Engineer: The target is the bacterial crossover junction endodeoxyribonuclease RuvC: MVSVRILGLDPGLRCTGWGLLSCNNGDVTPQAWGHIKPPVSAPLAARLSFLFHELSHCLRQHTPEKVALEMTLVGGGKKDSLKLAFARGVCLAALGTAQCPVYEYEPTHVKKMLVGYGKASKEQMVFMIQQRLSIKSALTADEADALALALTHIYTVEYL

The starting minibinder is: MIEYTVEIDPKDKNVLKKTLRIGDSEYINRVQFNPDYLKSLSSKDKSEKEAKKAYVEEYSKRFLEYVLQ

Predicted structure:
């Protein structure tokens, strides 16, 4: 009997969400989830260093076999996309250092998989993740998005 | 003064509170564990409390000062 541990990761400079799922013969169970919030008062380089260290620690503790990462449009010209690209780049560096295979999923694909259409609200995403994974505790939107990425990976690649 | 600590949430043994203190300011992040997963991290030689300690990482003062300059 073979289980696979998949970590979902939703990068963000203000908050990076992560969630660990185990898939065993099609049975999906949540293992741990959380978030990383670099201190907003710190300079950018320090915030990115904090994110790198926290994610690297998470990877050492949970040893995921695969990571599901949110796919981001590049060159969209939006001001906030630069900070997202920095946070995403730092996350990729940590993942590469840990030699974790990375799979990317579009936000609309994730929403369509969970809710049936690509225009789901953050409240709908949290609710659906809680229902699908039988999570009774409160979830932040960032944690729910991260778990949704891991679940999307499982249903795309591992659930057959 | 800069300090980074990880401790078990007194209200929920399945939650670790990760606290970064900068002078009088405090930033708290949480890790939530599935109870069965947390048990799987333990063994005959290691309690759930000891498994949670393995989740702890100690930052050097120099690193924290760099991060929070």
């Amino acid at each position: 009997m073979v289980s696979v541990r998949i970590l979902g990761l939703d990068p963000g400079l203000r908050c990076t969400g992560w969630g660990l799922l185990s898939c065993n013969n099609g049975d999906v169970t949540p293992q741990a989830w959380g978030h990383i919030k670099p201190p907003v008062s710190a300079p950018l380089a320090a915030r990115l260093s904090f994110l790198f260290h926290e994610l690297s620690h998470c990877l050492r503790q949970h040893t995921p076999e695969k990571v599901a990462l949110e796919m981001t449009l590049v060159g969209g010209g939006k001001k906030d996309s630069l900070k997202l690209a920095f946070a995403r780049g730092v996350c990729l560096a940590a993942l590469g250092t840990a030699q974790c295979p990375v799979y990317e999923y579009e936000p609309t694909h994730v929403k369509k998989m969970l809710v049936g259409y690509g225009k789901a609200s953050k409240e709908q995403m949290v609710f659906m993740i809680q229902q699908r994974l039988s999570i009774k505790s409160a979830l932040t939107a960032d944690e729910a998005d991260a778990l949704a990425l891991a679940l999307t990976h499982i249903y795309t690649v591992e659930y057959l | 003064m800069i300090e980074y600590t990880v401790e078990i949430d007194p209200k929920d043994k399945n939650v670790l509170k990760k606290t970064l203190r900068i002078g009088d300011s405090e930033y708290i992040n949480r890790v939530q564990f599935n109870p069965d997963y947390l048990k799987s991290l333990s063994s005959k030689d290691k309690s759930e409390k000891e498994a949670k300690k393995a989740y702890v990482e100690e930052y050097s003062k120099r690193f924290l000062e760099y991060v929070l300059q």

Analyst: All structures and outcomes here come from prediction, not measurement, and real binding may differ.

Engineer: Does Tyr4Asn + Gln32Ile + Leu68Met in the binder reduce binding?

Analyst: Yes, it is predicted to. Originally, Tyr4 hydrogen-bonds to target Glu54, Gln32 pairs backbones with target Trp33, and Leu68 touches target Pro39. The variant has no reliable placement, so the cause is unclear.

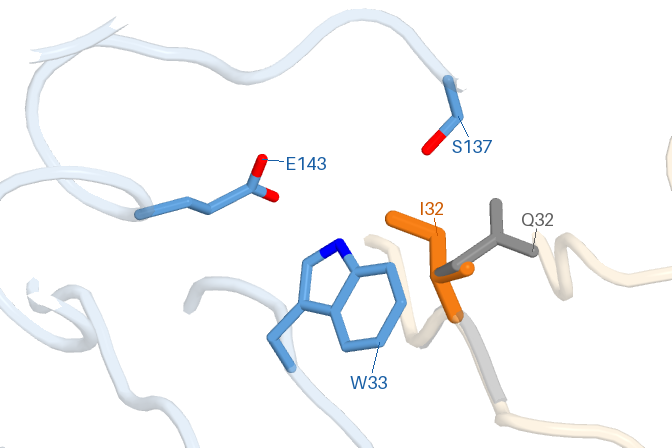
Gln32Ile near target Trp33, Ser137 and Glu143, with the old side chain gray, the new one orange and target residues blue. Here and below, any dashes link polar atoms that lie close in one sampled model; the text follows the consensus of the predictions, so the two can differ.

Engineer: Is Lys18Glu + Gln32Tyr + Glu57Leu stronger or weaker than the starting design?

Analyst: Much weaker in the prediction, again with an uncertain pose. Binder Lys18 had a salt bridge to target Glu54, and Glu57 lay against target His57. Reversing the lysine's charge could cause repulsion, but that mutation isn't tested alone.

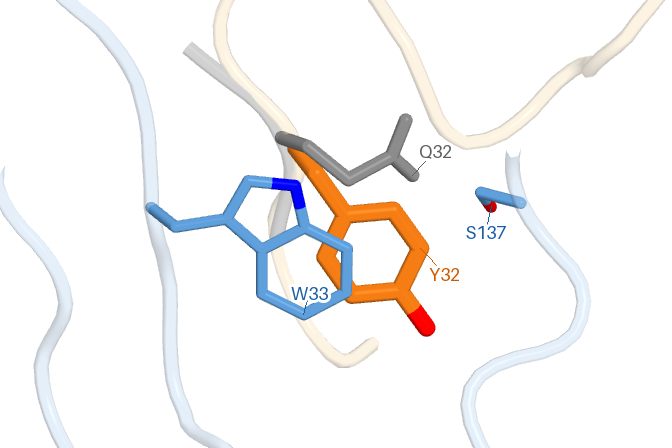
Gln32Tyr near target Trp33 and Ser137.

Engineer: True or false: Ser25Asp + Gln32His changes binding very little.

Analyst: False; predicted binding improves, making this the best design so far. Both sit in the binder's third strand. Asp25 grazes target Ser41, where serine had no steady contact, and His32 keeps glutamine's contacts with target Trp33. These small differences don't explain the gain.

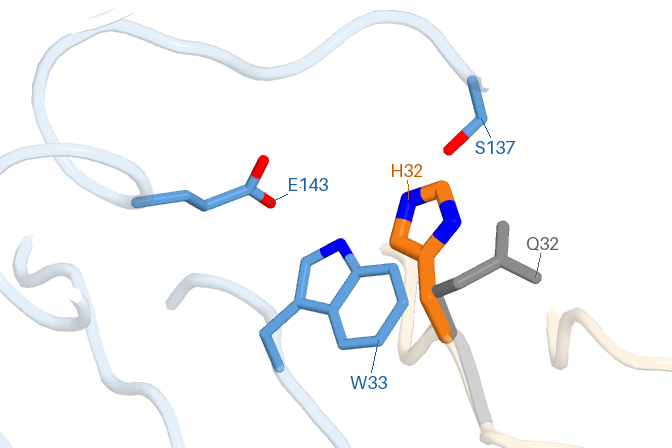
Gln32His near target Trp33, Ser137 and Glu143.

Engineer: Building on that, does Asp25Gly + Val31Leu + Tyr55Gln reduce binding?

Analyst: Yes, sharply, according to the prediction. Besides Asp25, it replaces Val31, which rested on target Trp18, and Tyr55, which met target His57 and Gln61. Without a trustworthy pose, I can't separate their effects.

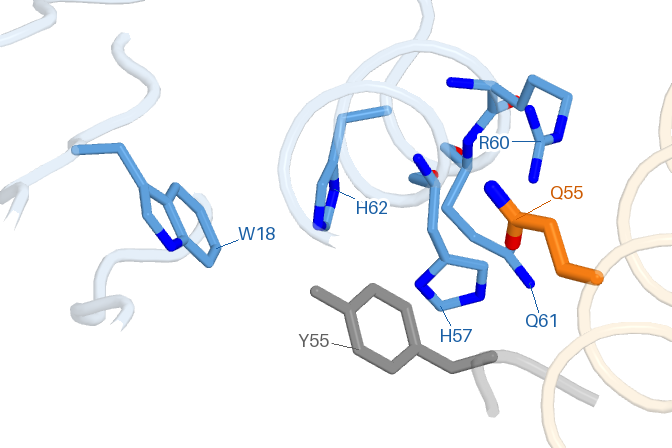
Tyr55Gln laid onto the earlier pose, near target His57, Gln61 and His62.

Engineer: Is Tyr37Leu + Tyr59Ser stronger or weaker than the best design so far?

Analyst: Far weaker, as modelled. In the binder's first helix, Tyr37 touched target Leu20, Gln31, Ala32 and His62, hydrogen-bonding to the last. Leucine reaches only Gln31 and His62 and cannot make that bond. In the second helix, Ser59 trades tyrosine's contacts with target His53 and Glu54 for His57. Either loss could matter.

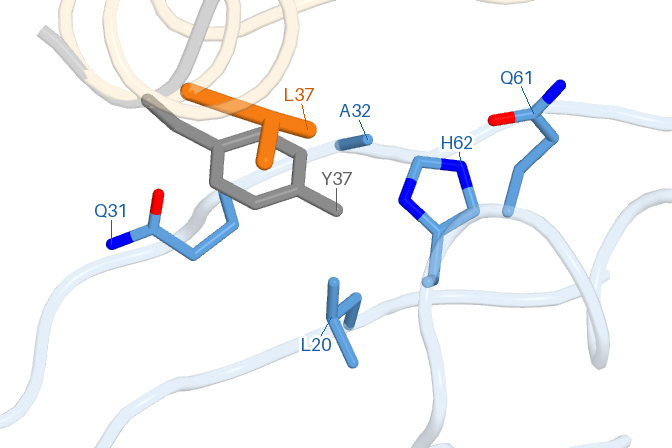
Tyr37Leu near target Leu20, Gln31, Ala32 and His62.

Engineer: True or false: Lys18Gln changes binding very little.

Analyst: True in the prediction, and it isn't kept. The second strand loses its salt bridge to target Glu54, but the pose shifts and binder Asp25 gains contacts with target Pro39, Ser41 and Ala42, perhaps compensating.

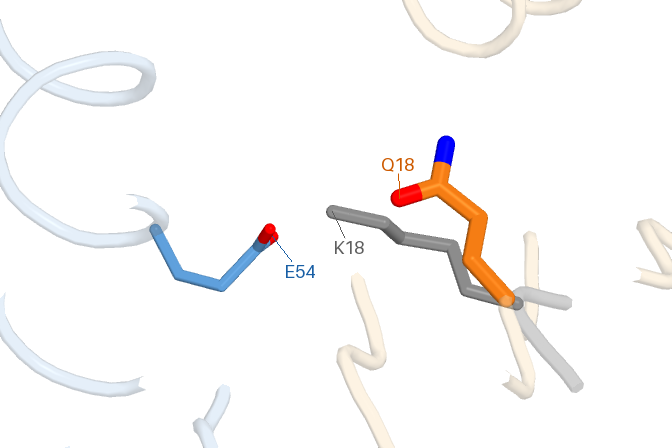
Lys18Gln beside target Glu54.

Engineer: Does Tyr55Leu reduce binding?

Analyst: No, predicted binding increases, and this becomes the best design so far. Leucine gives up tyrosine's contacts with target His57 and Gln61 and makes no steady ones. Meanwhile binder Tyr59 reaches target Gln61 and Phe63 reaches target Glu54, though hydrogen bonds to Glu54 are lost. Removing the ring may let this helix settle better.

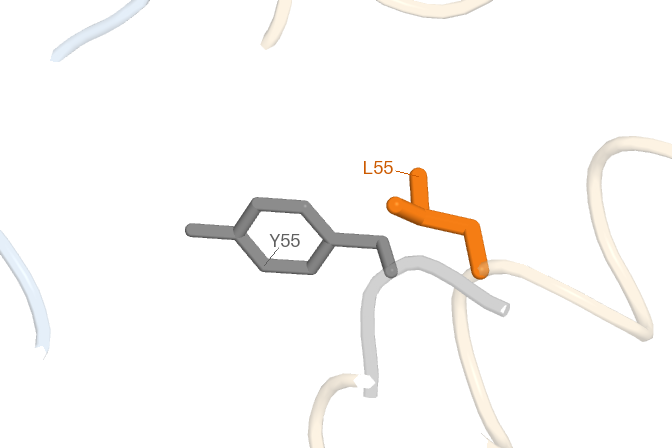
Tyr55Leu with the old binder laid onto the new pose and no target residue close enough to draw.

Engineer: Is Asp25Lys + Arg30Glu stronger or weaker?

Analyst: Weaker, by prediction. Lys25 sits closer against target Ser41, but Glu30 loses the backbone hydrogen bond arginine made to target His35. Both reverse a charge, and either could be responsible.

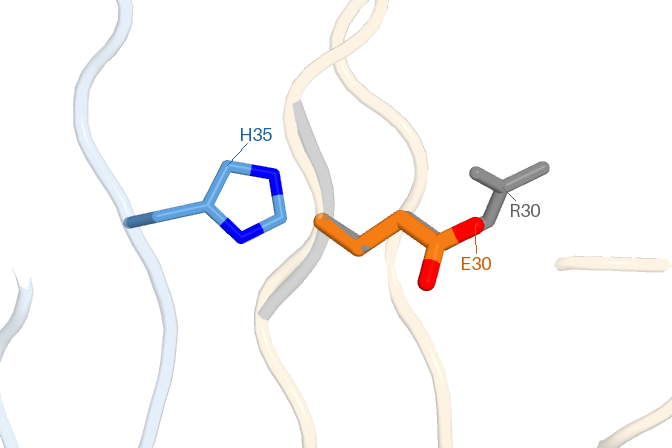
Arg30Glu beside target His35.

Engineer: True or false: Ile28Thr + Asn29Ala + Arg30Glu changes binding very little.

Analyst: False; modelled binding improves, and all three carry forward. Thr28 pairs backbones with target Lys37, which isoleucine only grazed. Ala29 touches target Ile36, replacing asparagine's contacts with His35 and Lys37. Glu30 pairs backbones with target His35, despite the like charge of target Glu143 nearby. The binder's strand appears to zip further along the target's, so Glu30's effect may depend on its neighbours.

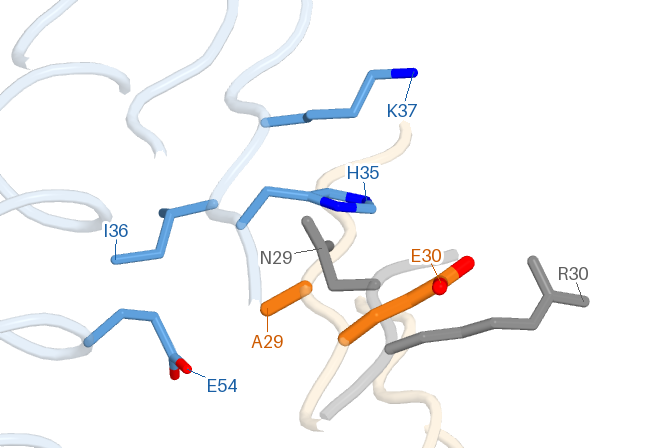
Arg30Glu + Asn29Ala near target His35, Ile36, Lys37 and Glu54.

Engineer: Does Glu26Asp + Tyr27His + Arg62Phe reduce binding?

Analyst: Yes, the predicted drop is large. Binder position 26 remains peripheral. Tyr27 covered target Pro38, Pro39, Ala42, Ala46 and Phe50, while histidine keeps only Pro39 and Phe50. Phe62 adds contact with target His53, but binder Tyr66 loses hydrogen bonds to target Ser49 and Phe50. Uncovering that nonpolar patch is one plausible cost.

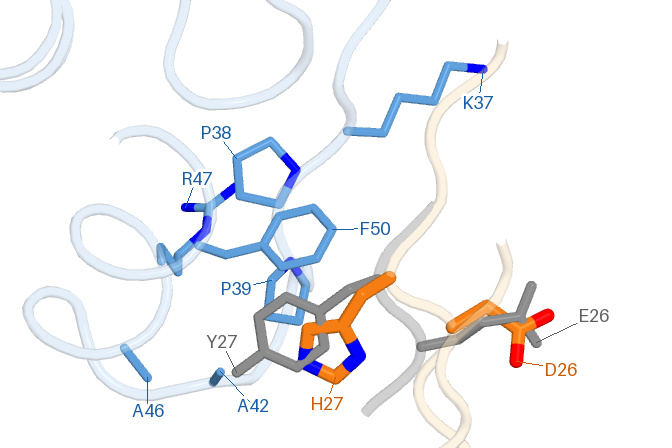
Tyr27His + Glu26Asp near target Pro38, Pro39, Ala42, Ala46 and Phe50.

Engineer: Is Leu20Tyr + Asp25Glu + Tyr59Phe stronger or weaker?

Analyst: It is expected to be much weaker. Binder Tyr20 still meets target Phe50, and Glu25 still bonds to target Ser41. Phe59 leaves target Gln61 and spreads across Phe50, His53, Glu54 and His57. Binder Tyr66 again loses its hydrogen bonds, so the helix may sit less well.

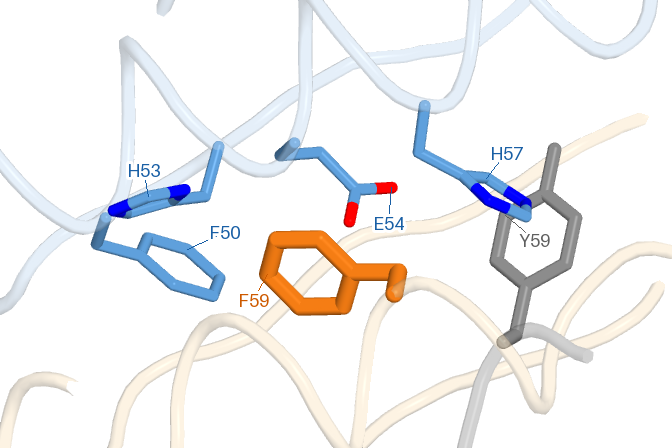
Tyr59Phe with the old binder laid onto the new pose, near target Phe50, His53, Glu54 and His57.

Engineer: True or false: His32Phe changes binding very little.

Analyst: True, as computed, so histidine stays. Phenylalanine keeps the pairing and packing with target Trp33 and also touches target Ser137. Either ring seems to serve, perhaps because the hydrogen bonding uses the backbone.

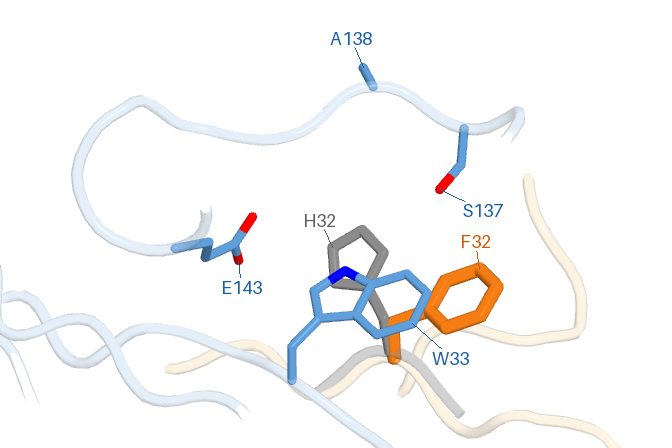
His32Phe near target Trp33 and Ser137.

Engineer: Does Ala29Glu reduce binding?

Analyst: Yes, predicted binding falls steeply. Alanine touched only target Ile36. Glutamate also reaches target His35, Lys37 and Phe50, but brings its negative charge close to target Glu54. Repulsion and crowding probably outweigh the added contact.

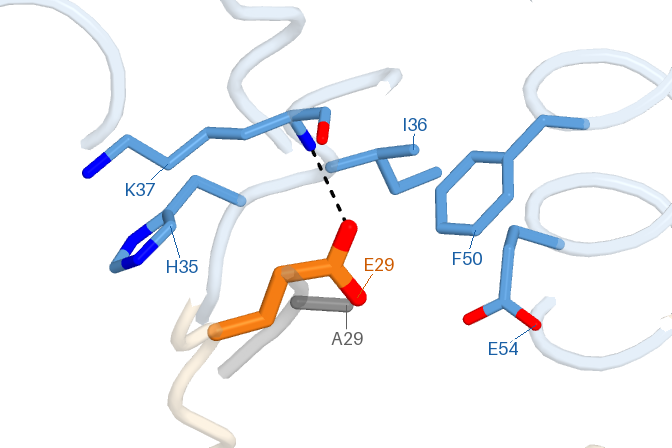
Ala29Glu among target His35, Ile36, Lys37, Phe50 and Glu54.

Engineer: Is Tyr27Asn + Glu30Ala + Phe33Leu stronger or weaker?

Analyst: Far weaker in the model. Asn27 abandons the nonpolar patch for target Lys37, and binder Thr28 loses its pairing with that residue. Ala30 keeps its backbone bond to target His35 but not the packing, while Leu33, like phenylalanine, makes little contact. Losing Tyr27 is my main suspect.

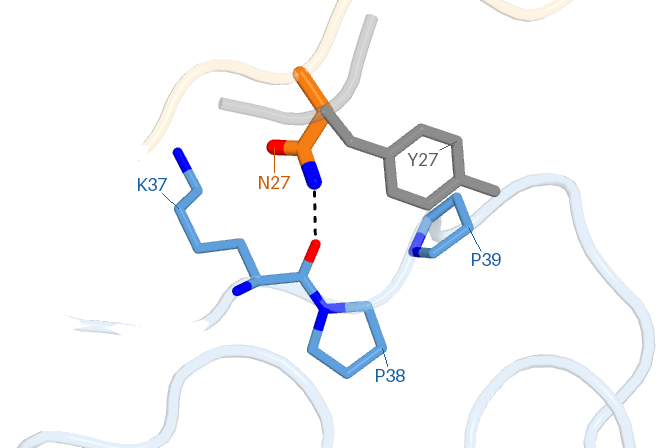
Tyr27Asn with the old binder laid onto the new pose, near target Lys37, Pro38 and Pro39.

Engineer: True or false: Leu20Tyr + Tyr27Ile + Tyr37His changes binding very little.

Analyst: False; predicted binding deteriorates badly, and no dependable pose emerges. The variant removes both broadly contacting tyrosines and enlarges the residue facing target Phe50. Their separate costs are unknown.

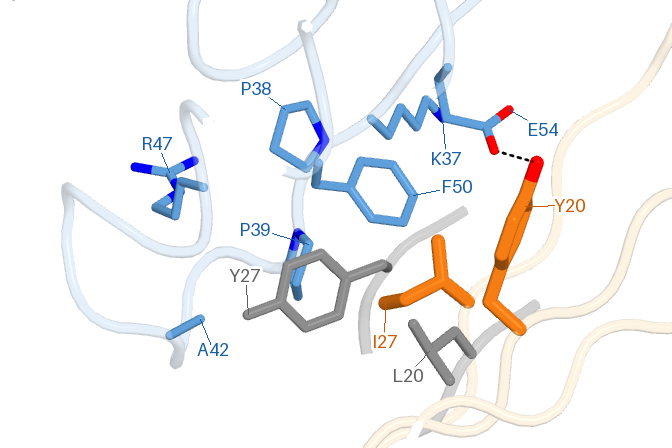
Tyr27Ile + Leu20Tyr near target Pro38, Pro39, Ala42 and Phe50.

Engineer: Does Leu41Ile reduce binding?

Analyst: No, predicted binding holds, and leucine stays. Both side chains, in the binder's first helix, only brush target Gln61, so little is likely at stake.

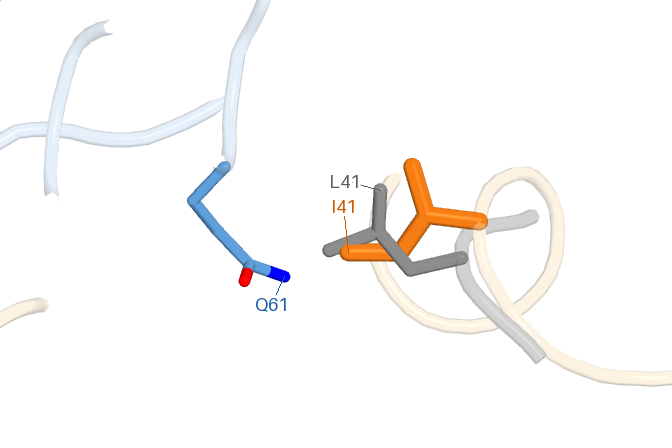
Leu41Ile beside target Gln61.

Engineer: Is Tyr27Leu + Ala29Thr + Tyr59Thr stronger or weaker?

Analyst: Weaker, the prediction says, with a shifted pose. Leu27 leaves the nonpolar patch for target Lys37, Thr29 moves from target Ile36 to His35 and Lys37, and Thr59 has no steady contact. Binder Thr28 loses its backbone pairing, suggesting a poorer strand fit.

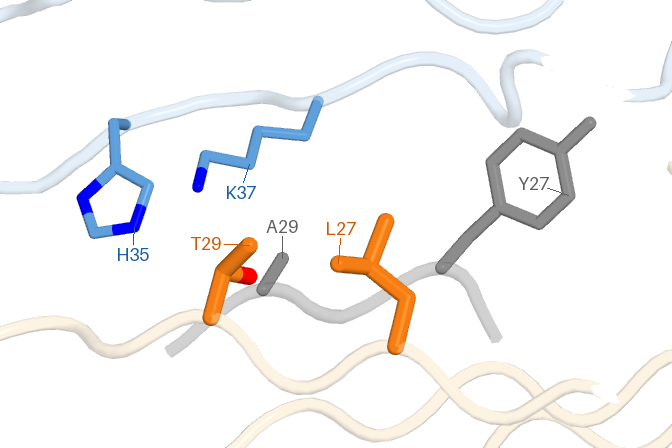
Tyr27Leu + Ala29Thr with the old binder laid onto the new pose, near target His35 and Lys37.

Engineer: True or false: Thr28Asp changes binding very little.

Analyst: True as predicted, so threonine remains. Aspartate keeps the backbone bond to target Lys37, which suggests the main chain matters most here.

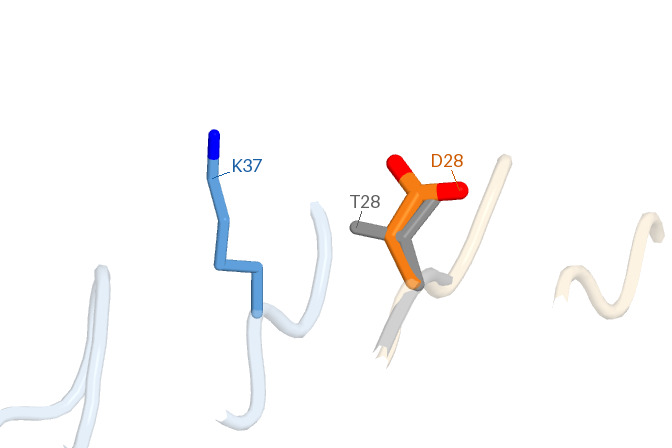
Thr28Asp beside target Lys37.

Engineer: Does Phe33Tyr + Tyr59Ala + Arg62Tyr reduce binding?

Analyst: No, predicted binding increases, and all three are kept. Tyr33 rests on target Ala32 and hydrogen-bonds to target Gln61, which phenylalanine's side chain cannot do. Ala59 gives up most of tyrosine's contact. Tyr62 lies against and hydrogen-bonds with target His53 and His57, and removes arginine's positive charge near target Arg60. The smaller residue 59 may make room for the new rings, though no mutation is isolated.

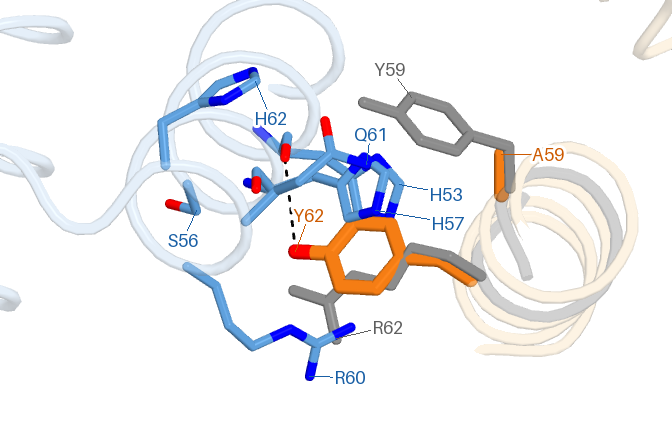
Arg62Tyr + Tyr59Ala near target His53, His57, Arg60 and Gln61.

Engineer: Which design is best overall?

Analyst: That one, predicted to bind far better than the start, with a confidently modelled interface: MIEYTVEIDPKDKNVLKKTLRIGDDEYTAEVHYNPDYLKSLSSKDKSEKEAKKALVEEASKYFLEYVLQ

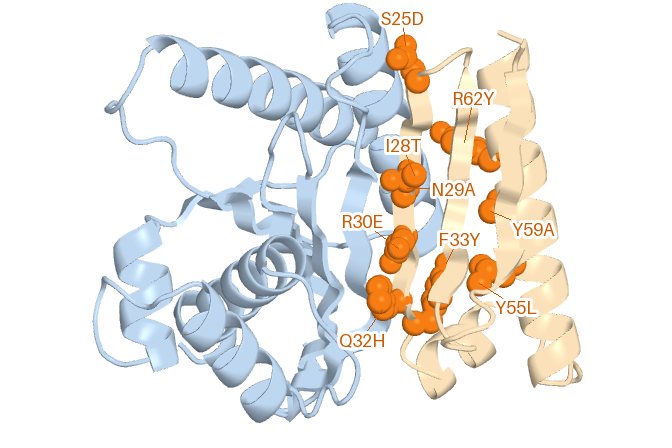
The final complex, with the target pale blue, the binder pale orange and side chains that differ from the start as orange spheres.

Engineer: What does this target want from a binder?

Analyst: The predictions favor a strand that pairs through binder positions 28, 30 and 32 with target Lys37, His35 and Trp33, extended by binder Asn34 against target Gln31. Positions 28 and 32 allow some side-chain variation, while 29 does best with a small, uncharged alanine.

They also favor tyrosine at binder 27, covering the nonpolar patch around target Pro39 and Phe50, and at 37, reaching target His62. Every variant replacing either fares worse, though always alongside other mutations. Against the target's helix, the best design uses tyrosines at 33, 62 and 66 for packing and hydrogen bonds, with the less bulky Leu55 and Ala59 nearby.

The predictions argue against a large acidic residue at binder 29, near target Glu54, and against adding contacts at the expense of the strand pairing or Tyr66's hydrogen bonds.